Client: How does an antibody grip helices covered in glutamate, aspartate and lysine, with only scattered nonpolar patches? My target is a nucleotidyltransferase from Bacteroides reticulotermitis.

Target: MDKSKMKLITKLFEDIIEFNATHATDLFFGYCPHIRAVWFRGFAGGWNYKNDSPDLDFTFYYDGALASNPEKLNEVYKYMEDSK

Starting Fv: VH: EVQLQESGPSLVKPSQTLSLTCSVTGDSITSGKWSWIRKFPGNKLEYMGYISALGRTSYHPSLKSRISITRDTSKNQYYLQLNSVTTEDTATYYCARQYRGYWGQGTSVTVSS VL: DIVLTQSPATLSVTPGDSVSLSCRASQSVLLGVHWYQQKSHESPRLLIKYTNTLNSGIPSRFSGSGSGTDFTLSINSVETEDFGMYFCQQADDSSPTFGGGTKLEIK

The two are predicted to dock like this:
């Protein structure tokens, strides 16, 4: 992962942590180094046994042959901006 | 709905500290990132910095040595302090909720003897 | 530091014309740009966020496109209320610098 993408992704993780502390929506994320990816799952209104289908769900591949366009990360920012 | 209003002095002497207040209604300042932006004579915009939902700050590098952004969550206000001002700091100052389209009306500040 | 250069500096048009405003970055911008309109004596108005997402309440005649270093704001059939200043801003808020602006004026 190059330095620019590393900074972008680590900042996004910090923003998600702050979002979760201040909103009812639960936004999960993870780092999968074995496939060179990070993933995101959002649950409007919060996760529970009755609300376990995400309304945001995608994987961002940060390098390799399947590398995603960095602008795909804007979907996470837009999701947080649109959430209550 | 969400409204922001800047307040503070319109005239500041060189070498003094410029202090501005942003009063927010319609949303909590713990809900996102809240910023200060200024517009110079000649219509150039400069992003100054923000304070985040949990109180983390980020500043433009050119201002880092003399800027401070703080908040009072009980008053739902956040503040700009800009130390050691010069005439180059004469501008209209705006507070804004980042990327949600909510801006204050702006306050004109002149730095002059 | 990434510099955003907007061109042209001034664009004179007749209402009904369609126009494109350019924002070029000195280096690739990974999250794209936001676009703002500012009329005289008013606060900036967010038009487009994240390169191409129309902000709520903004007329559909505005659109954004581009990637990397080249970004464009398009106005299809300019209306008289559209004149004023237009600014682009880096979307990555670790370095959210503004471009120098384009003035859209009525011919």
């Amino acid at each position: 992962m190059d330095k620019s993408k590393m900074k972008l992704i680590t900042k996004l993780f910090e923003d998600i942590i702050e979002f979760n502390a201040t909103h009812a929506t639960d936004l999960f994320f993870g780092y999968c180094p074995h496939i060179r990816a990070v993933w995101f799952r959002g649950f409007a209104g919060g996760w529970n046994y009755k609300n376990d289908s995400p309304d945001l769900d995608f994987t961002f591949y940060y390098d390799g042959a399947l590398a995603s366009n960095p602008e795909k990360l804007n979907e996470v920012y837009k999701y947080m901006e649109d959430s209550k | 709905e969400v409204q922001l209003q800047e307040s503070g002095p319109s005239l500041v002497k060189p070498s003094q500290t410029l202090s501005l207040t942003c009063s927010v209604t319609g949303d909590s300042i713990t809900s996102g990132k809240w910023s200060w932006i200024r517009k110079f004579p000649g219509n150039k915009l400069e992003y100054m910095g923000y304070i985040s939902a949990l109180g983390r700050t980020s500043y433009h590098p050119s201002l880092k040595s003399r800027i401070s952004i703080t908040r009072d969550t009980s008053k739902n206000q956040y503040y700009l302090q800009l130390n050691s001002v010069t005439t180059e700091d004469t501008a209209t100052y705006y507070c804004a909720r980042q990327y949600r389209g909510y801006w204050g009306q702006g306050t004109s500040v002149t730095v002059s003897s | 530091d990434i510099v955003l250069t907007q061109s042209p500096a001034t664009l004179s048009v007749t209402p009904g014309d369609s126009v494109s405003l350019s924002c070029r970055a000195s280096q690739s911008v990974l999250l794209g740009v936001h676009w703002y309109q500012q009329k005289s004596h008013e606060s900036p108005r967010l038009l487009i966020k994240y390169t191409n997402t129309l902000n709520s309440g903004i007329p559909s005649r505005f659109s954004g496109s581009g990637s990397g270093t080249d970004f464009t704001l398009s106005i299809n059939s300019v209306e008289t209320e559209d004149f004023g200043m237009y600014f682009c801003q880096q979307a990555d808020d670790s370095s959210p610098t503004f471009g120098g602006g384009t003035k859209l004026e009525i011919k």

Consultant: It has to pair charges and hydrogen bonds while covering those patches. Every structure and outcome here is computed, with no measured affinity behind it. Numbering is sequential along each chain; binder residues are marked heavy or light, and unmarked ones are the target's.

Client: What about heavy S to T at position 31, light L to F at 31 and light D to T at 93?

Consultant: A large predicted loss, with no reliable pose. Originally, light L31 in CDR-L1 rests against L8 and N74, light D93 in CDR-L3 pairs with K11, and heavy S31 in CDR-H1 grazes H23. The blame cannot be divided.

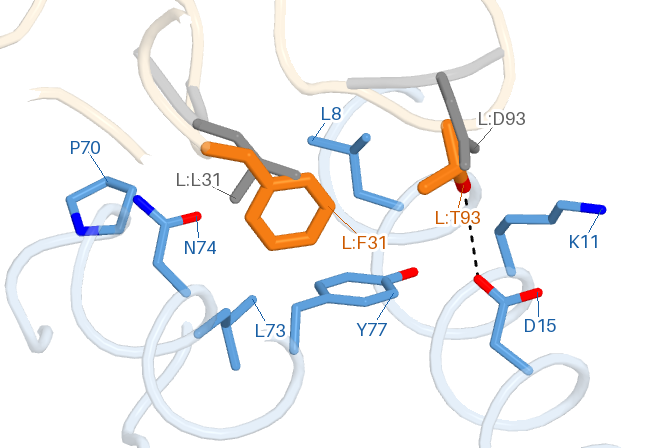
Light L to F at 31 and D to T at 93 near L8, K11 and N74, with old side chains gray, new ones orange and target residues blue. These views use one predicted model apiece and draw its polar contacts as dashes; the description keeps to bonds found in a majority of the models.

Client: Heavy R to K at position 100, light K to D at 49 and light S to Q at 94?

Consultant: The predicted loss is large. Heavy R100 in CDR-H3 and framework light K49 both hold E81, while light S94 touches K11. The variant's placement is uncertain, but aspartate plausibly repels E81.

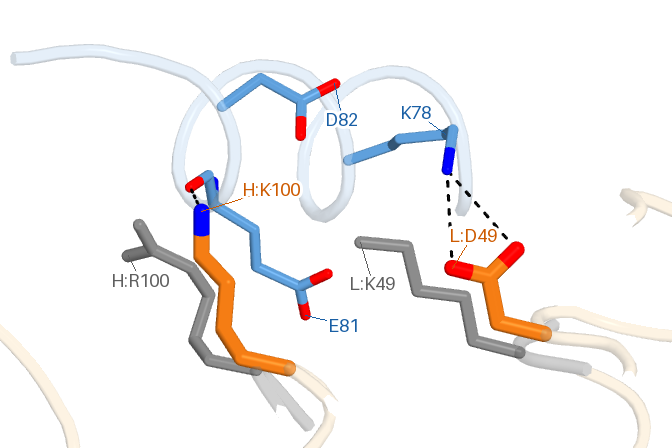
Heavy R to K at 100 and light K to D at 49, near E81.

Client: Heavy S to K at position 52, light T to Y at 53 and light D to Q at 93?

Consultant: Another large predicted loss, without a dependable pose. Bulkier residues may disrupt two CDR2 hydrogen bonds, heavy S52 to E18 and light T53 to K78, and glutamine cannot salt-bridge K11.

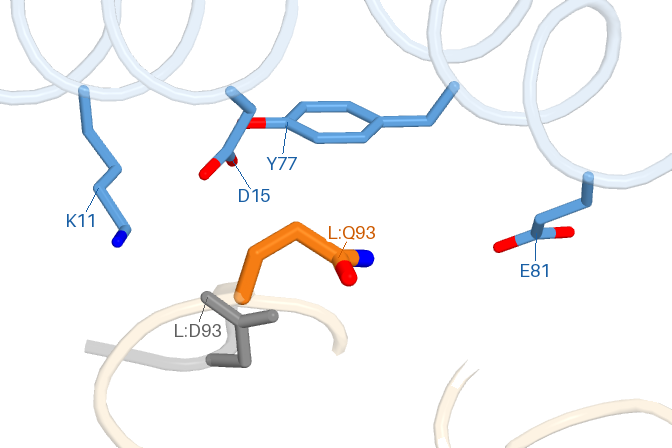
Light D to Q at 93, near K11 and D15.

Client: Heavy G to N at position 32, light D to T at 92 and light D to Y at 93?

Consultant: That gives a predicted loss. Light Y93 trades the K11 salt bridge for packing against K7, perhaps a poor exchange. Neither other new residue makes steady contact.

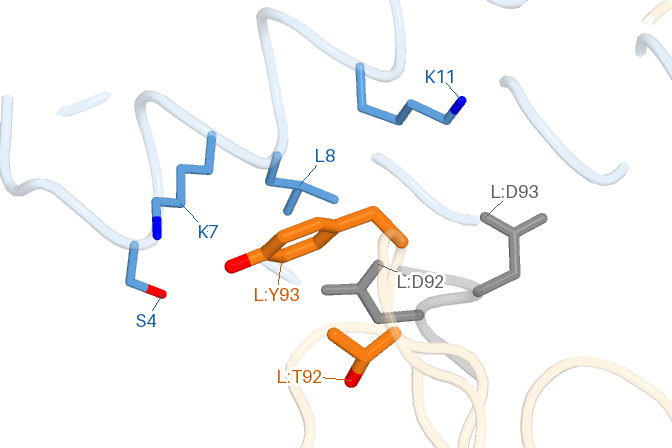
Light D to T at 92 and D to Y at 93, near K7 and K11.

Client: Heavy S to Y at position 31, light L to I at 31 and light D to Q at 93?

Consultant: A large loss is predicted, and no pose is convincing. The K11 salt bridge goes again, and isoleucine's branching may fit poorly against L8 and N74.

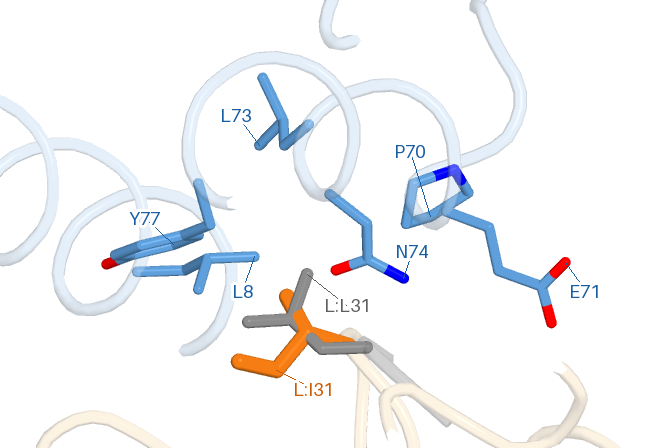
Light L to I at 31, near L8 and N74.

Client: Heavy S to R at position 31, G to Y at 32 and R to P at 100?

Consultant: A predicted gain, making this the current lead. Heavy R31 hydrogen-bonds to H23 and the backbones of S83 and K84, heavy Y32 makes glancing contacts, and heavy P100 gives up the E81 backbone bond. Arginine's reach may help, though no substitution is isolated.

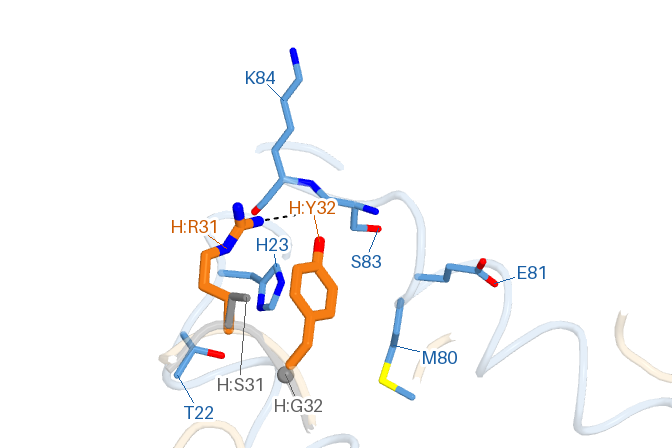
Heavy S to R at 31 and G to Y at 32, near H23, S83 and K84.

Client: From that lead, heavy K to Y at position 33 and Y to F at 99?

Consultant: Together they bring a large predicted loss. Heavy Y33 replaces a D15 salt bridge with a hydrogen bond and leans on E18. Heavy F99 keeps E81 but loses Y77 and M80, and two light-chain hydrogen bonds to E71 vanish.

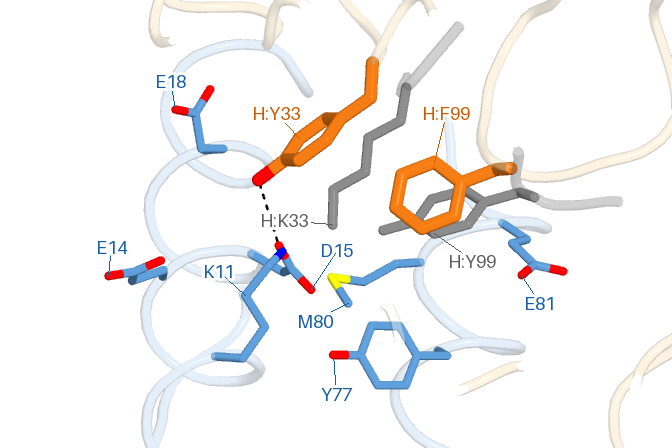
Heavy K to Y at 33 and Y to F at 99, near D15, E18 and E81.

Client: Heavy Y to K at position 32 and light L to Y at 31?

Consultant: The variant shows a large predicted loss and cannot be placed reliably. Heavy Y32 only skims the target, whereas light L31 nestles among L8, N74 and Y77, where a ring may be too big.

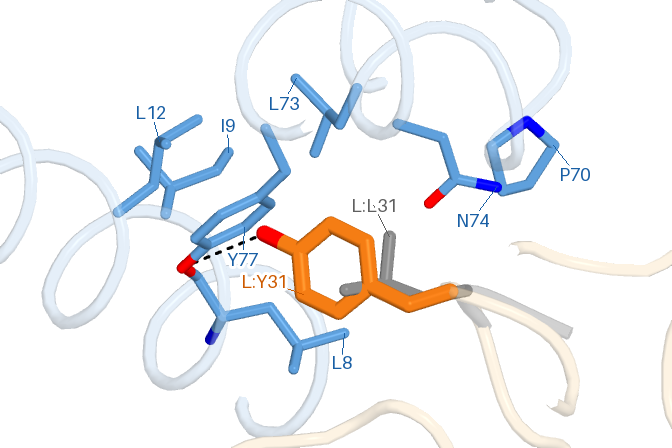
Light L to Y at 31, near L8, N74 and Y77.

Client: Heavy K to L at position 33, heavy S to N at 52 and light Y to S at 50?

Consultant: A large predicted loss, with the pose unresolved. Leucine cannot pair with D15, asparagine may disturb the E18 bond, and serine cannot cover N74, Y77 and K78 as light Y50 does from CDR-L2.

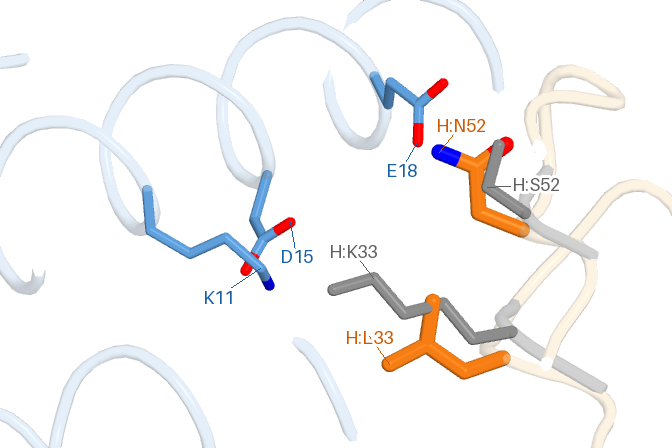
Heavy K to L at 33 and S to N at 52, overlaid on the lead's pose near D15 and E18.

Client: Heavy S to F at position 52 and light T to N at 51?

Consultant: This pair comes out as a predicted loss. Light N51 keeps threonine's hydrogen bond to E71, but heavy F52 merely lies against E18. The missing hydroxyl may be the cost, though hydrogen bonds elsewhere also disappear.

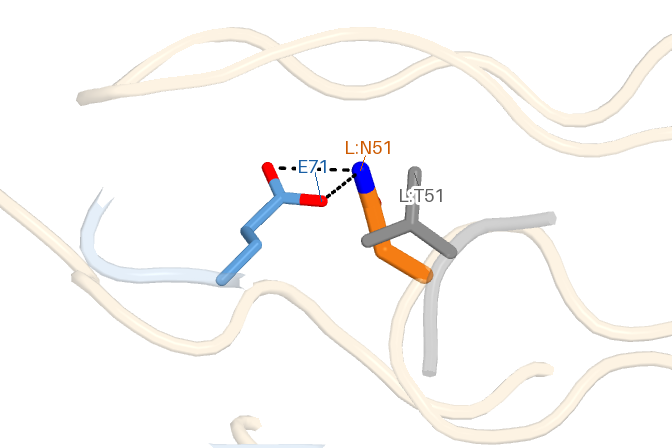
Light T to N at 51, near E71.

Client: Heavy L to Y at position 54, light L to I at 31 and light K to Q at 49?

Consultant: The predicted loss is large and the pose unreliable. The substitutions replace heavy L54, which fits against E18 and A21, reshape light L31 and remove the E81 salt bridge.

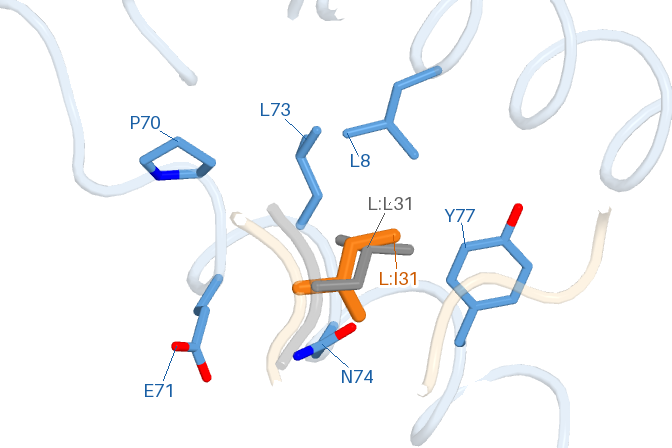
Light L to I at 31, overlaid on the lead's pose near L8, N74 and Y77.

Client: Light K to N at position 49 and Y to L at 50?

Consultant: Expect a large loss, with no clear predicted placement. The charge facing E81 and the ring covering N74, Y77 and K78 go together, so either could be responsible.

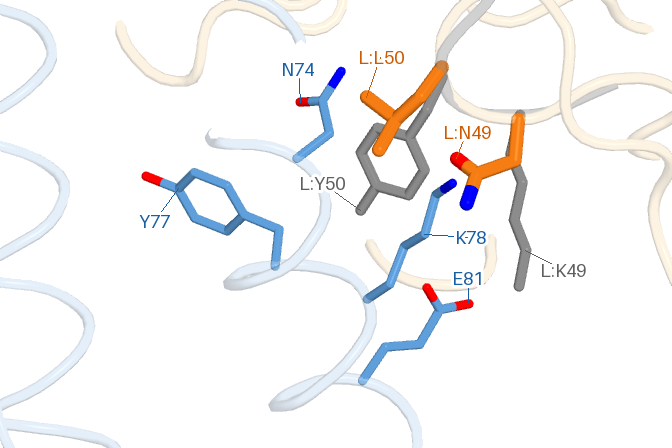
Light K to N at 49 and Y to L at 50, overlaid on the lead's pose near Y77, K78 and E81.

Client: Heavy Y to A at position 99 and light K to L at 49?

Consultant: Also a large predicted loss, lacking a settled pose. Alanine is probably too short to reach Y77, M80 and E81, and leucine offers E81 no countercharge.

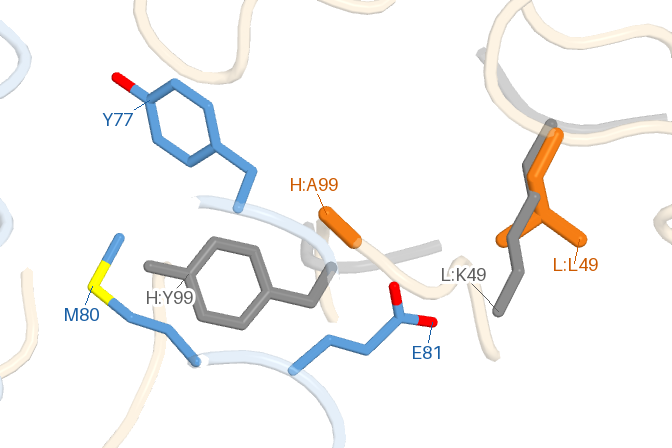
Heavy Y to A at 99 and light K to L at 49, overlaid on the lead's pose near Y77, M80 and E81.

Client: Heavy T to S at position 30, light L to F at 31 and light G to R at 32?

Consultant: A large predicted loss follows, and placement is doubtful. Heavy T30 only brushes T22, as light G32 does E71. Two larger side chains may crowd CDR-L1 near L8 and N74.

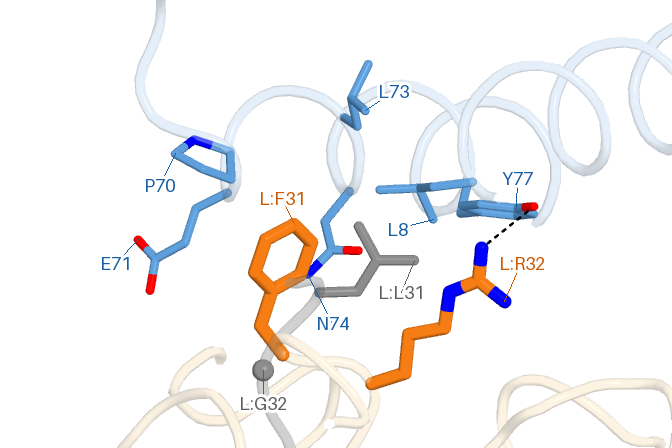
Light L to F at 31 and G to R at 32, near L8, E71 and N74.

Client: Heavy Y to F at position 99 and light V to A at 29?

Consultant: This variant becomes the current lead with a predicted gain. Heavy F99 gives up tyrosine's steady contacts, and light position 29 has none before or after. Heavy R31 adds a bond to the T22 backbone, but the contacts do not clearly explain the result.

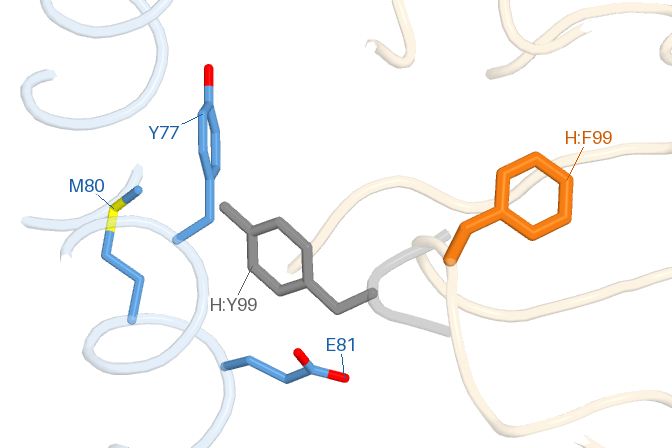
Heavy Y to F at 99, near Y77, M80 and E81.

Client: Heavy K to Y at position 33, R to N at 56 and P to R at 100?

Consultant: A predicted gain, so all three join the current lead. Heavy Y33 hydrogen-bonds to D15 and rests on D15 and E18. Heavy N56 bonds to E18, which arginine only grazed in the previous lead, as do the backbones of heavy A53 and L54. Heavy R100 makes no steady contact. This network may outweigh the lost D15 and K11 salt bridges. Since heavy Y33 with F99 fares badly in an earlier variant, context seems to matter.

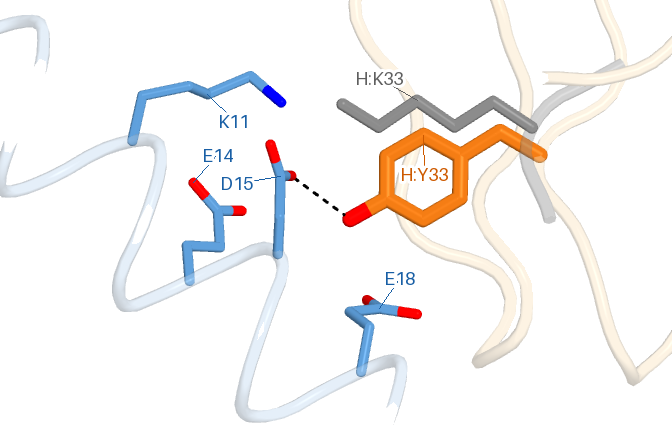
Heavy K to Y at 33, near D15 and E18.

Client: Heavy Y to P at position 33, light T to L at 53 and light S to G at 94?

Consultant: The result is a large predicted loss. Heavy P33 lets go of D15 and E18, light L53 touches K78 without threonine's hydrogen bond, and light position 94 still just skims K11. The lost hydrogen bonds are plausible causes.

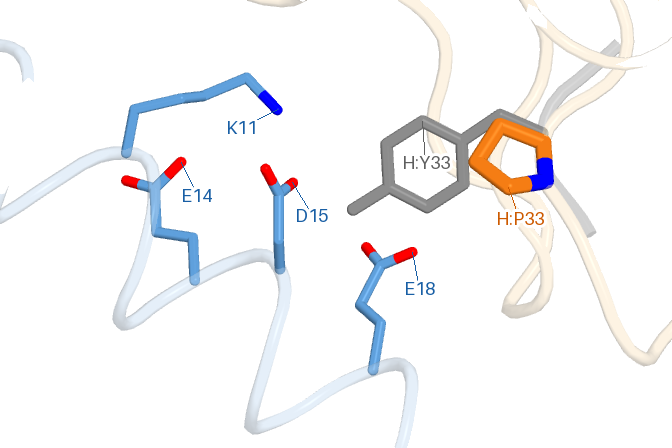
Heavy Y to P at 33, near D15 and E18.

Client: Heavy R to T at position 31 and Y to F at 32?

Consultant: A loss is predicted. Heavy T31 forfeits the T22 backbone bond and the packing against H23, while either ring at heavy 32 only grazes H23. That suggests, without proving, that arginine matters more.

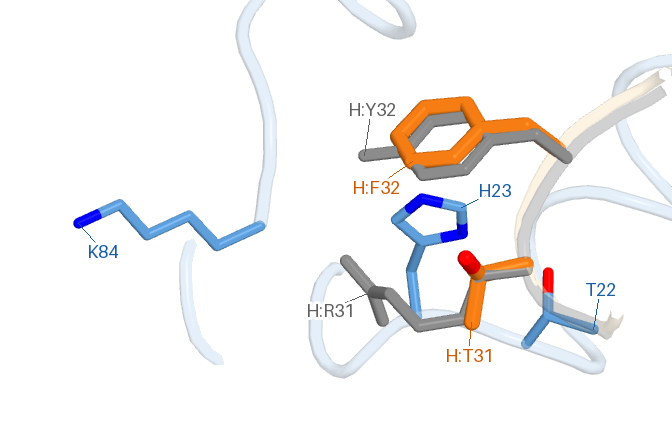
Heavy R to T at 31 and Y to F at 32, near T22 and H23.

Client: Which design comes out best?

Consultant: The one carrying heavy R31, Y32, Y33, N56 and F99 with light A29, a large predicted gain over the start.

Final Fv: VH: EVQLQESGPSLVKPSQTLSLTCSVTGDSITRYYWSWIRKFPGNKLEYMGYISALGNTSYHPSLKSRISITRDTSKNQYYLQLNSVTTEDTATYYCARQFRGYWGQGTSVTVSS VL: DIVLTQSPATLSVTPGDSVSLSCRASQSALLGVHWYQQKSHESPRLLIKYTNTLNSGIPSRFSGSGSGTDFTLSINSVETEDFGMYFCQQADDSSPTFGGGTKLEIK

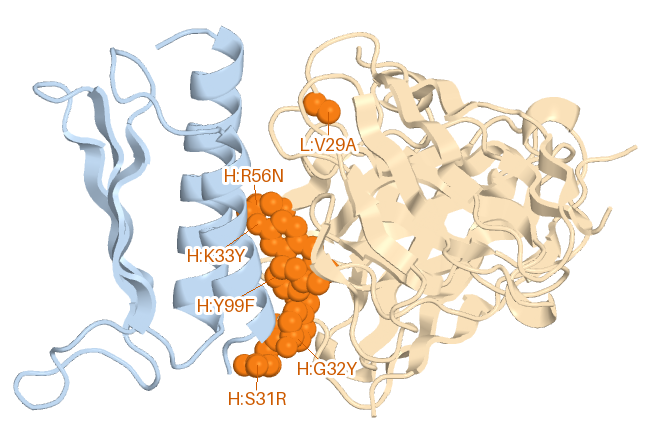
The final complex, with the target pale blue, the binder pale orange and side chains that differ from the start as orange spheres.

Client: So what does this target want?

Consultant: The predictions favor neutral hydrogen-bond donors around D15 and E18, namely heavy Y33, S52 and N56 together, with heavy L54 packing alongside. They favor long heavy R31 reaching T22 and H23, and aromatic heavy F99 near M80 and E81. On the light chain, L30 and L31 cover L8, Y50 spans N74, Y77 and K78, the T51 and T53 hydroxyls meet E71 and K78, and K49 answers E81's charge.

They disfavor rings or isoleucine at light 31, removing the positive charge at light 49 or the ring at light 50, enlarging heavy S52 or light T53, and replacing light D93. Each of those substitutions comes bundled with others, so these are recurring patterns rather than isolated effects.